# Reading a nanobody interface with a Rhizobium/Agrobacterium peptidase-domain protein

The target, a peptidase S24/S26A/S26B/S26C domain-containing protein (possibly one domain of it): MTNLFPVPSTDKVFSNRFRIHPVEGDHMEPGLSERRDYVLLMPVQTYCCEGIYLFDLVPGGRGTLLRVQNILGGKVLLKSDNPAYSTERIMTRAEFEEVVLAYVVADIKVRDVMVLQQLCQDS

The starting binder, a 114-residue nanobody: DVQLQESGGGLVQAGGSLRLSCAASGSISDFLSMGWWRQAPGKEREFVARIKFSENAYLADSVKGRFTISIDSAENTLALQMNRLKPEDTAVYYCFARLNGLYWGQGTQVTVSS

Folding the sequences together gives this model.
């Protein structure tokens, strides 16, 4: 399997720039499940590479995770993995930059969701 | 978990100004985005303004040129400056923030009398 994204250095995986974020919505099912899965996010303001990104398509609403592919003409294609959706949305880089929040660096398989959620509360 | 508390709402005459504030329990510098929605009686919630940290603000068309969204990092607050208020701006205004999920405040009432 070809890795379409650079693998970050192991000494930078725990940078304060990364965020652990619950999967919101079901656009990336079955691979990423809402309320059980988490993702490691790198906040981004621009397109950096093909992959999964978190978007603010409805400002202030639920975030949307979508797969992004580079296409001709300096544009990107946003797609759902979930076959229940027929989402295909083409954006210029400027439109992408307006709505993008973060790039998904890793999927996180959680063994104990209740403990993780308690740790994410206050300390 | 992030707690958000709005303040600055009240009664104002049409044409007047109000400044809303939203205090956050987490460091605002860590948030992916913050912003405001509002809900008038009997209507669905509607988007007002959003700011992504270190970048541009995005405002609903109905408030562009009248409202300004800003962050005060020293006070750890989000602000919404509302100028030239109209009766149509009457609503409960809710602050939102995204960190490791989406969080909402309890709302603050803004009433604009004609």

The target's site combines strand residues such as His21, Pro43 and Leu101, a helical stretch around Glu98, and a glycine-rich loop from Asp56 to Gly63. The starting binder meets it with all three complementarity-determining regions (CDRs) and some framework residues. Numbering is sequential along each chain and follows no antibody scheme.

Every structure and every effect on binding here is a computed prediction, and none is measured. Each step mutates the template, meaning the best design so far.

## Step 1

Problem: Assume L32I+R50K+Y58L is introduced. Is binding predicted to drop?

Solution: Yes, it is predicted to drop sharply. In the template, binder Leu32 rests on target Pro43, binder Tyr58 on target Pro59, and binder Arg50 forms salt bridges with target Asp56 and Glu98. The variant cannot be placed reliably, so no single mutation can be blamed.

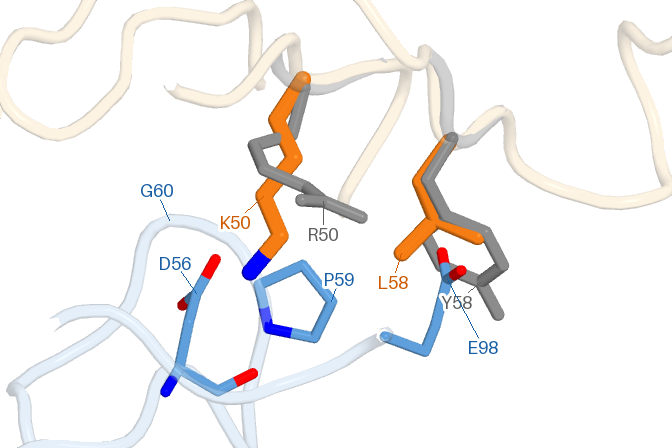
R50K+Y58L laid onto the template's pose near target Asp56, Pro59 and Glu98, with old side chains gray, new ones orange and target residues blue. These views use one predicted model apiece and draw its polar contacts as dashes; the description keeps to bonds found in a majority of the models.

## Step 2

Problem: Is the N56Q+F96I+L102Q variant a weaker or stronger partner?

Solution: Far weaker, by prediction, with no dependable bound arrangement. The template's Phe96 and Leu102 lie against target Gly60 and Gly61, while its Asn56 only grazes target Glu98. Glycines leave backbone exposed for a flat ring to cover, so losing Phe96 may matter, though it is not tested alone.

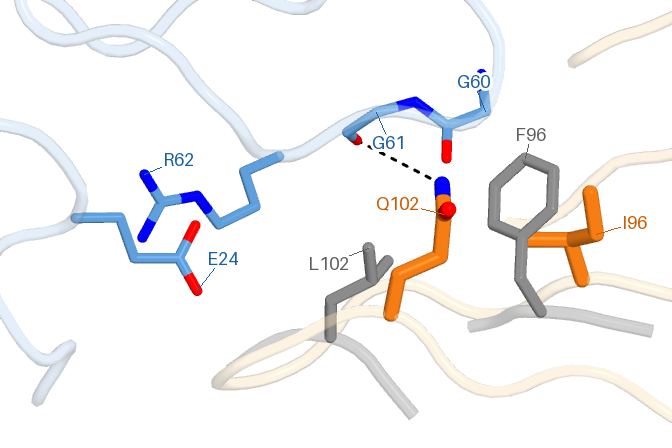
L102Q+F96I beside target Glu24, Gly60, Gly61 and Arg62.

## Step 3

Problem: How does S33P+R50K+F53L affect the bound state?

Solution: It is predicted to be greatly destabilised, and no convincing pose emerges. Binder Ser33 and Phe53 originally just brush target Leu101 and Gln45. R50K recurs from step 1, suggesting that lysine cannot replace arginine's broad charged group, but proline could also distort CDR1.

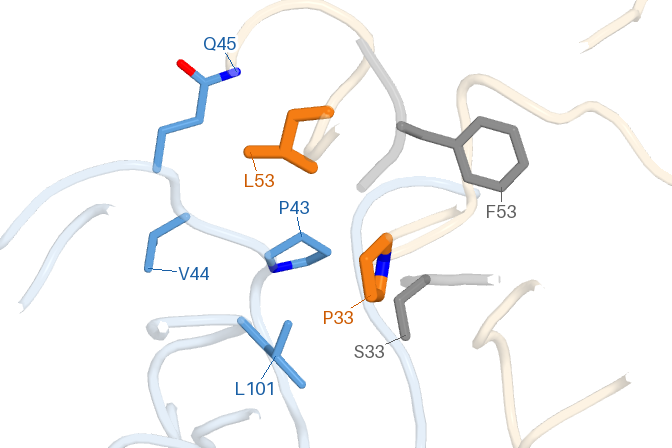
F53L+S33P near target Pro43, Val44, Gln45 and Leu101.

## Step 4

Problem: Should the R98Y variant bind worse than the template?

Solution: No, it is expected to bind better, and it becomes the template. In CDR3, Arg98 makes a salt bridge with target Glu24 and hydrogen bonds to target His21 and the Gly61 backbone. Tyr98 hydrogen-bonds to the target's His21, Glu24 and Gly63 backbone, while nestling among its His21, Leu54, Arg62, Gly63 and Leu101. Tyrosine seems to satisfy both the polar and the greasy parts of this pocket.

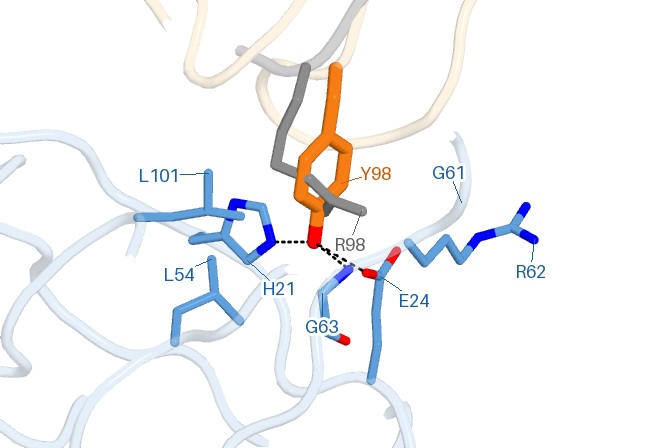
R98Y among target His21, Glu24, Leu54, Gly63 and Leu101.

## Step 5

Problem: Would F53Y+S54G+E55G+Y58L make the binder better?

Solution: Probably, yes: predicted binding improves, and all four CDR2 mutations join the template. Binder Phe53 leans on target Pro43, whereas Tyr53 also reaches target Phe14, Ser15, Asn16, Val44 and Gln45. Binder Leu58 still meets target Pro59. Elsewhere, binder Ser29 gains a backbone hydrogen bond with target Ser15, and binder Ile71 meets target Val13 and Phe14. The glycines contribute little contact but may let CDR2 adjust; the credit belongs to the set.

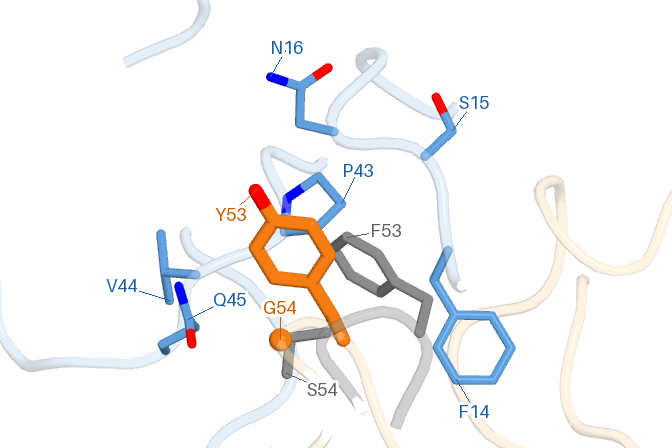
F53Y+S54G, with the old binder laid onto the new pose, near target Phe14 to Asn16 and Pro43 to Gln45.

## Step 6

Problem: Would S29R+F31S+K52V+L102I tighten or loosen the grip on the target?

Solution: Loosen it greatly, the prediction says. Binder Lys52 hydrogen-bonds to the backbone of target Glu97 and Val100, which valine's side chain cannot do. Binder Ser31 loses phenylalanine's contact with target Phe14, and binder Arg29 loses the bond to target Ser15, as the pose shifts. Binder Ile102 keeps leucine's contacts, making it a less likely cause.

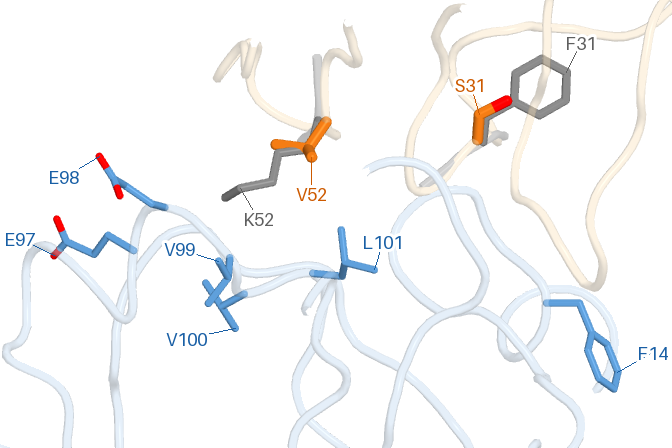
K52V+F31S near target Phe14 and Glu97 to Leu101.

## Step 7

Problem: Assume I28V+N56S+Y98R is introduced. Is binding predicted to drop?

Solution: Yes, it is predicted to drop. Binder Arg98 recovers its salt bridge with target Glu24 but gives up tyrosine's packing, and the pose moves. Binder Val28 loses isoleucine's contact with target Phe14, while binder position 56 stays marginal. Given step 4, the reversal at 98 is a plausible contributor.

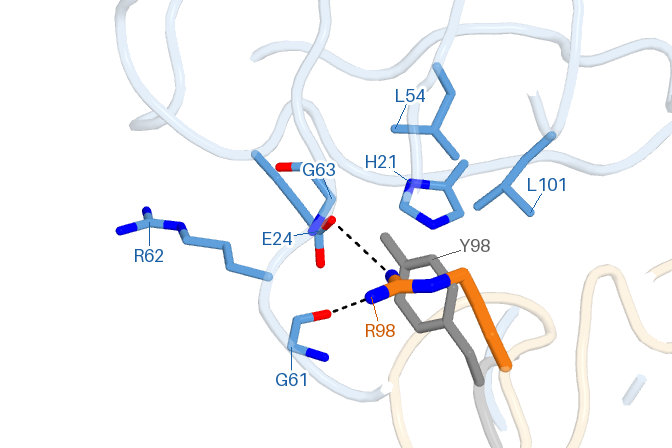
Y98R among target His21, Glu24, Gly61, Gly63 and Leu101.

## Step 8

Problem: Is the L32Y variant a weaker or stronger partner?

Solution: Weaker, it appears from the prediction. In CDR1, Leu32 lightly skirts a patch including target His21, Leu54 and Leu101, and Tyr32 presses against these residues. However, binder Ser29 loses its bond to target Ser15, and binder Tyr53 leaves target Phe14 and Asn16. The larger ring may buy local contact at the expense of the neighbouring fit.

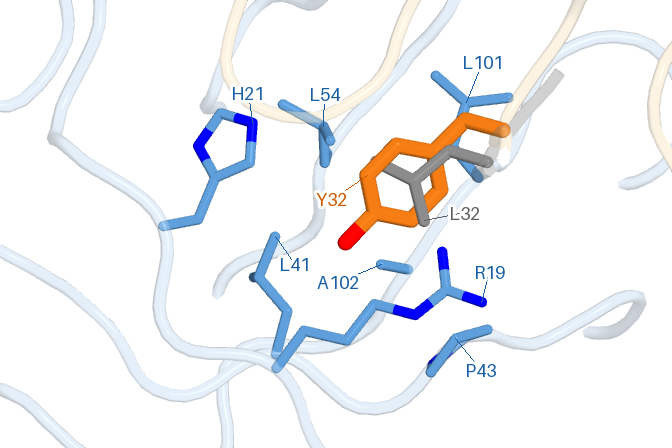
L32Y beside target Arg19, His21, Pro43, Leu54 and Leu101.

## Step 9

Problem: How would you characterise the impact of I28V+Y53L+L58G+Y98F on the bound state?

Solution: The modelled bound state is strongly destabilised. Binder Phe98 still occupies the pocket but lacks tyrosine's hydrogen bonds. Binder Leu53 retains only target Pro43, binder Gly58 loses target Pro59, and binder Val28 and Ile71 part from target Phe14. Any of these losses could contribute.

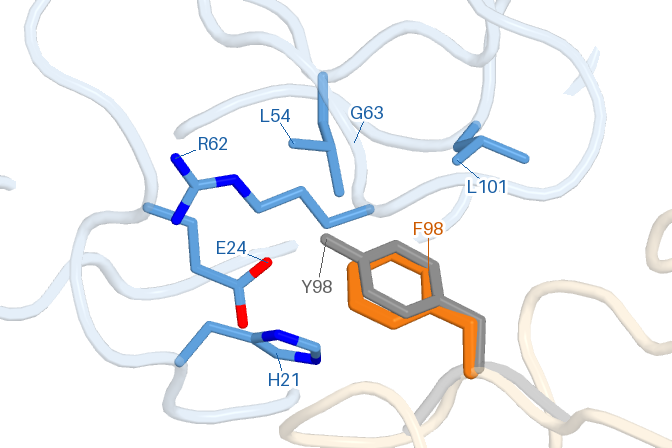
Y98F among target His21, Glu24, Leu54, Gly63 and Leu101.

## Step 10

Problem: Should the S33A+A57T+L102S variant bind worse than the template?

Solution: No, it is predicted to bind better, and all three mutations are carried forward. In CDR3, Leu102 lies against target Gly61 and Arg62, whereas Ser102 hydrogen-bonds to the backbone of target Gly60 and Gly61. A small hydroxyl plausibly suits this exposed backbone. Binder Ala33 makes only faint contact and Thr57 nothing steady, but binder Leu32 now settles onto target Pro43 and Leu101, so serine cannot claim the gain alone.

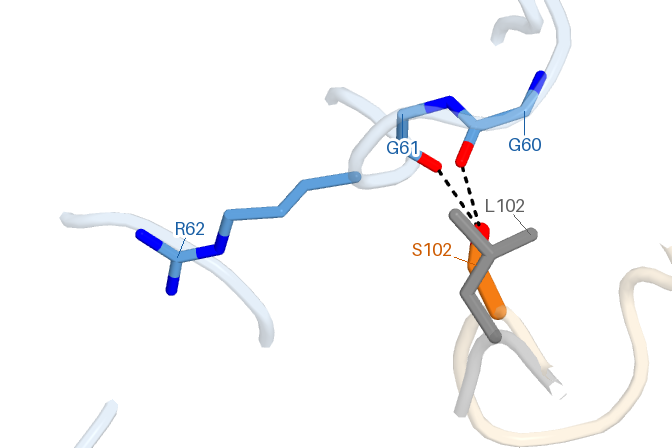
L102S beside target Gly60, Gly61 and Arg62.

## Step 11

Problem: Would I28V make the binder better?

Solution: Probably not; predicted binding looks about unchanged, and the template stays. In CDR1, Ile28 sits against target Phe14, which the shorter valine scarcely reaches. That contact seems dispensable, so I28V is unlikely to explain steps 7 and 9.

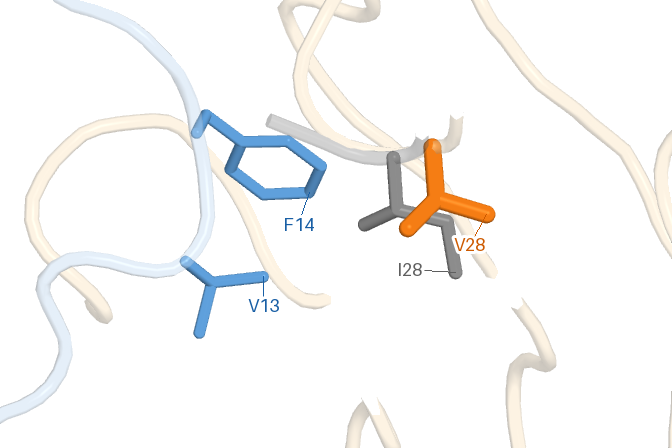
I28V beside target Val13 and Phe14.

## Step 12

Problem: Would D30T+L32R+F96L tighten or loosen the grip?

Solution: It is predicted to loosen it severely, leaving no trustworthy pose. Threonine cannot keep binder Asp30's salt bridge with target Arg17. Arginine brings positive charge where binder Leu32 touches target Arg19, Pro43 and Leu101, and F96L removes the ring covering target Pro59 and Gly60. Each is a plausible cost, but they cannot be separated.

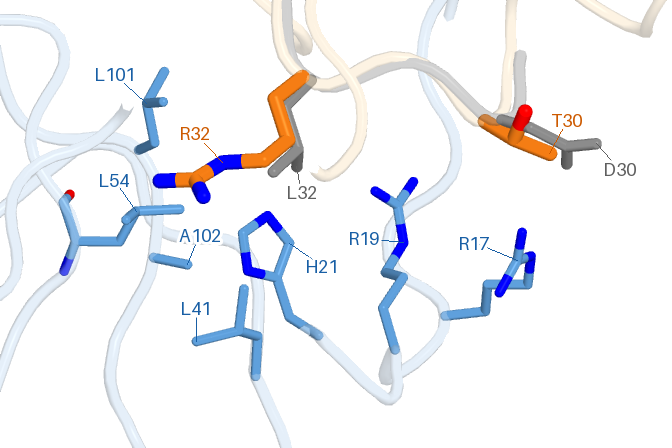
L32R+D30T laid onto the template's pose near target Arg17, Arg19, His21 and Leu101.

## Step 13

Problem: Assume I28M is introduced. Is binding predicted to drop?

Solution: No, it is predicted to stay about level, and the template keeps Ile28. Binder Met28 contacts target Val13 in place of Phe14, and the backbone of binder Gly54 gains a hydrogen bond to target Gln45. As in step 11, this position seems to tolerate different hydrophobic side chains.

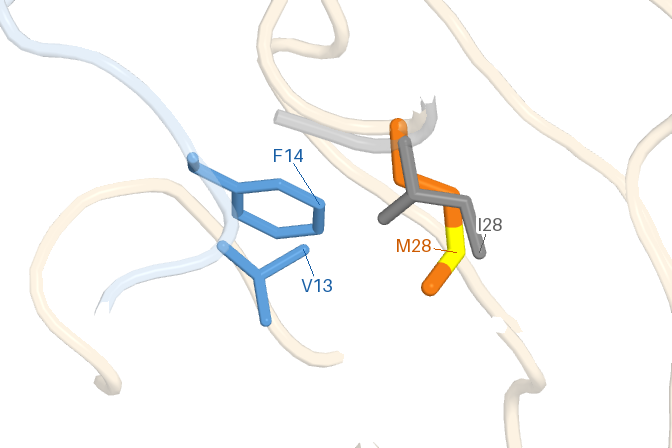
I28M beside target Val13 and Phe14.

## Step 14

Problem: Is the S29D+R50E+Y53H+S102P variant a weaker or stronger partner?

Solution: Much weaker, as computed. R50E replaces a salt bridge to target Asp56 with a nearby like charge, and binder Pro102 loses serine's hydrogen bonds to the target's glycine loop. Binder Asp29 keeps the backbone bond to target Ser15, and binder His53 remains well engaged. Charge repulsion is a likely contributor, though it is not isolated.

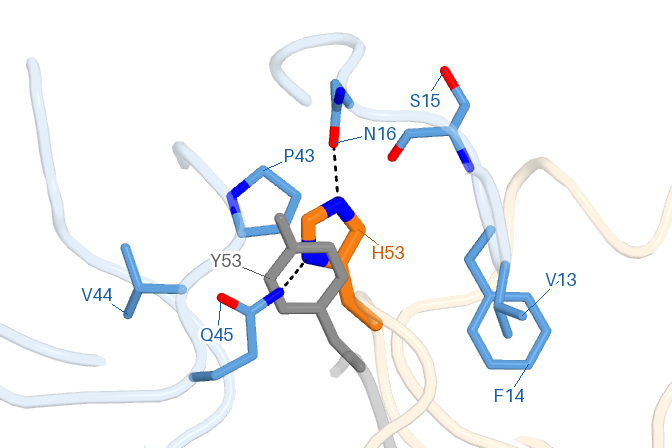
Y53H near target Phe14, Ser15, Asn16, Pro43 and Gln45.

## Step 15

Problem: What does Y98M do to the bound state?

Solution: It is predicted to destabilise it. Binder Met98 touches target Asp56 and Leu101 but loses tyrosine's hydrogen bonds to target His21, Glu24 and Gly63, along with much of the ring's packing. A hydrophobic chain alone appears insufficient for this pocket.

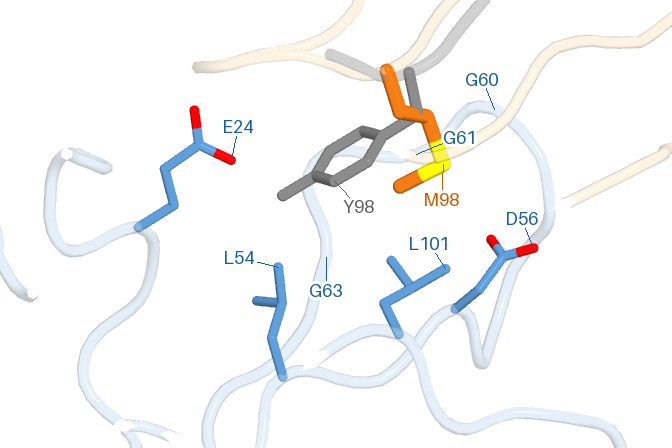
Y98M among target Glu24, Leu54, Asp56, Gly63 and Leu101.

## Step 16

Problem: Should the Y53F variant bind worse than the template?

Solution: No, it is expected to bind about equally, and Tyr53 stays. Binder Phe53 covers the same target residues, Phe14 to Asn16 and Pro43 to Gln45. The hydroxyl therefore seems unnecessary, which cautions against attributing the gain in step 5 to F53Y.

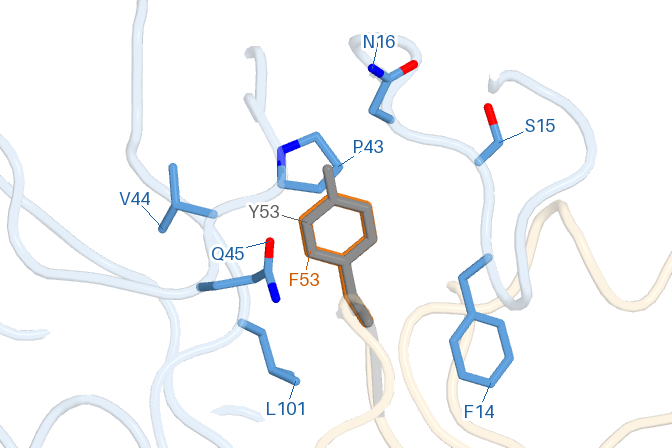
Y53F near target Phe14 to Asn16 and Pro43 to Gln45.

## Step 17

Problem: Would F31Y make the binder better?

Solution: Probably not; the prediction is about the same, so the template keeps Phe31. Either ring in this CDR1 position rests against target Phe14, and the added hydroxyl finds no evident partner.

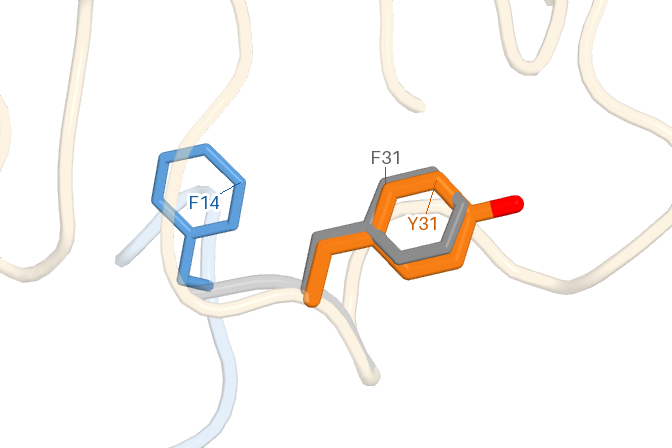
F31Y beside target Phe14.

## Step 18

Problem: Would K52A tighten or loosen the grip?

Solution: The modelled grip loosens greatly. Binder Ala52 loses lysine's hydrogen bonds to the backbone of target Glu97 and Val100, and hardly reaches target Leu101. CDR1 also loses contacts with target Phe14, Ser15 and Arg17, and new hydrogen bonds elsewhere do not compensate. This lone mutation suggests that Lys52 is an anchor, its long chain delivering an amine to backbone carbonyls at a helix end, which also fits step 6.

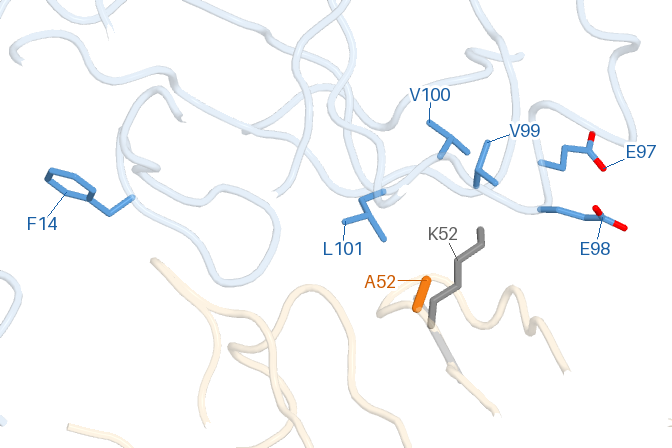
K52A near target Phe14 and Glu97 to Leu101.

## What this target wants

The best design comes from step 10 and is predicted to bind far better than the start. It carries S33A+F53Y+S54G+E55G+A57T+Y58L+R98Y+L102S.

Its sequence: DVQLQESGGGLVQAGGSLRLSCAASGSISDFLAMGWWRQAPGKEREFVARIKYGGNTLLADSVKGRFTISIDSAENTLALQMNRLKPEDTAVYYCFAYLNGSYWGQGTQVTVSS

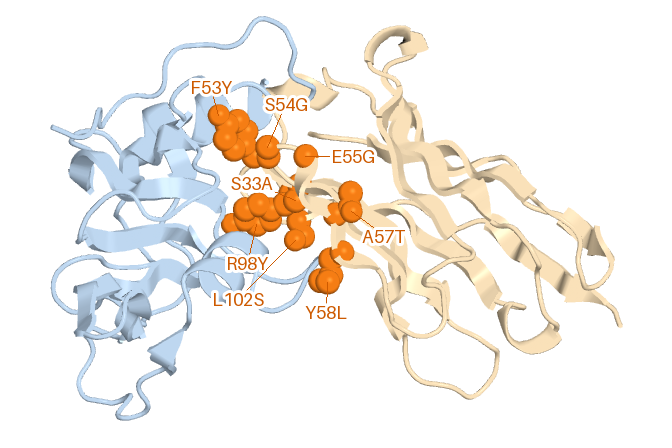
The whole final complex, with the target pale blue, the binder pale orange and side chains that differ from the start as orange spheres.

The clearest preferences come from single mutations. The predictions favor tyrosine at binder position 98, offering a ring for target Leu54 and Leu101 and hydrogen bonds for target His21, Glu24 and Gly63. They favor lysine at binder position 52 to reach the backbone of target Glu97 and Val100, and leucine over the bulkier tyrosine at binder position 32.

Around target Phe14 there is more freedom: binder positions 31 and 53 accept phenylalanine or tyrosine, and 28 accepts isoleucine, valine or methionine.

Less certainly, because the evidence comes from combined mutations, the predictions favor binder Arg50 opposite target Asp56, binder Asp30 opposite target Arg17, and binder Phe96 and Ser102 along the target's glycine loop. They argue against shortening binder Lys52, replacing binder Tyr98, or placing negative charge at binder position 50. Extra local contact is best avoided when it costs the fit elsewhere.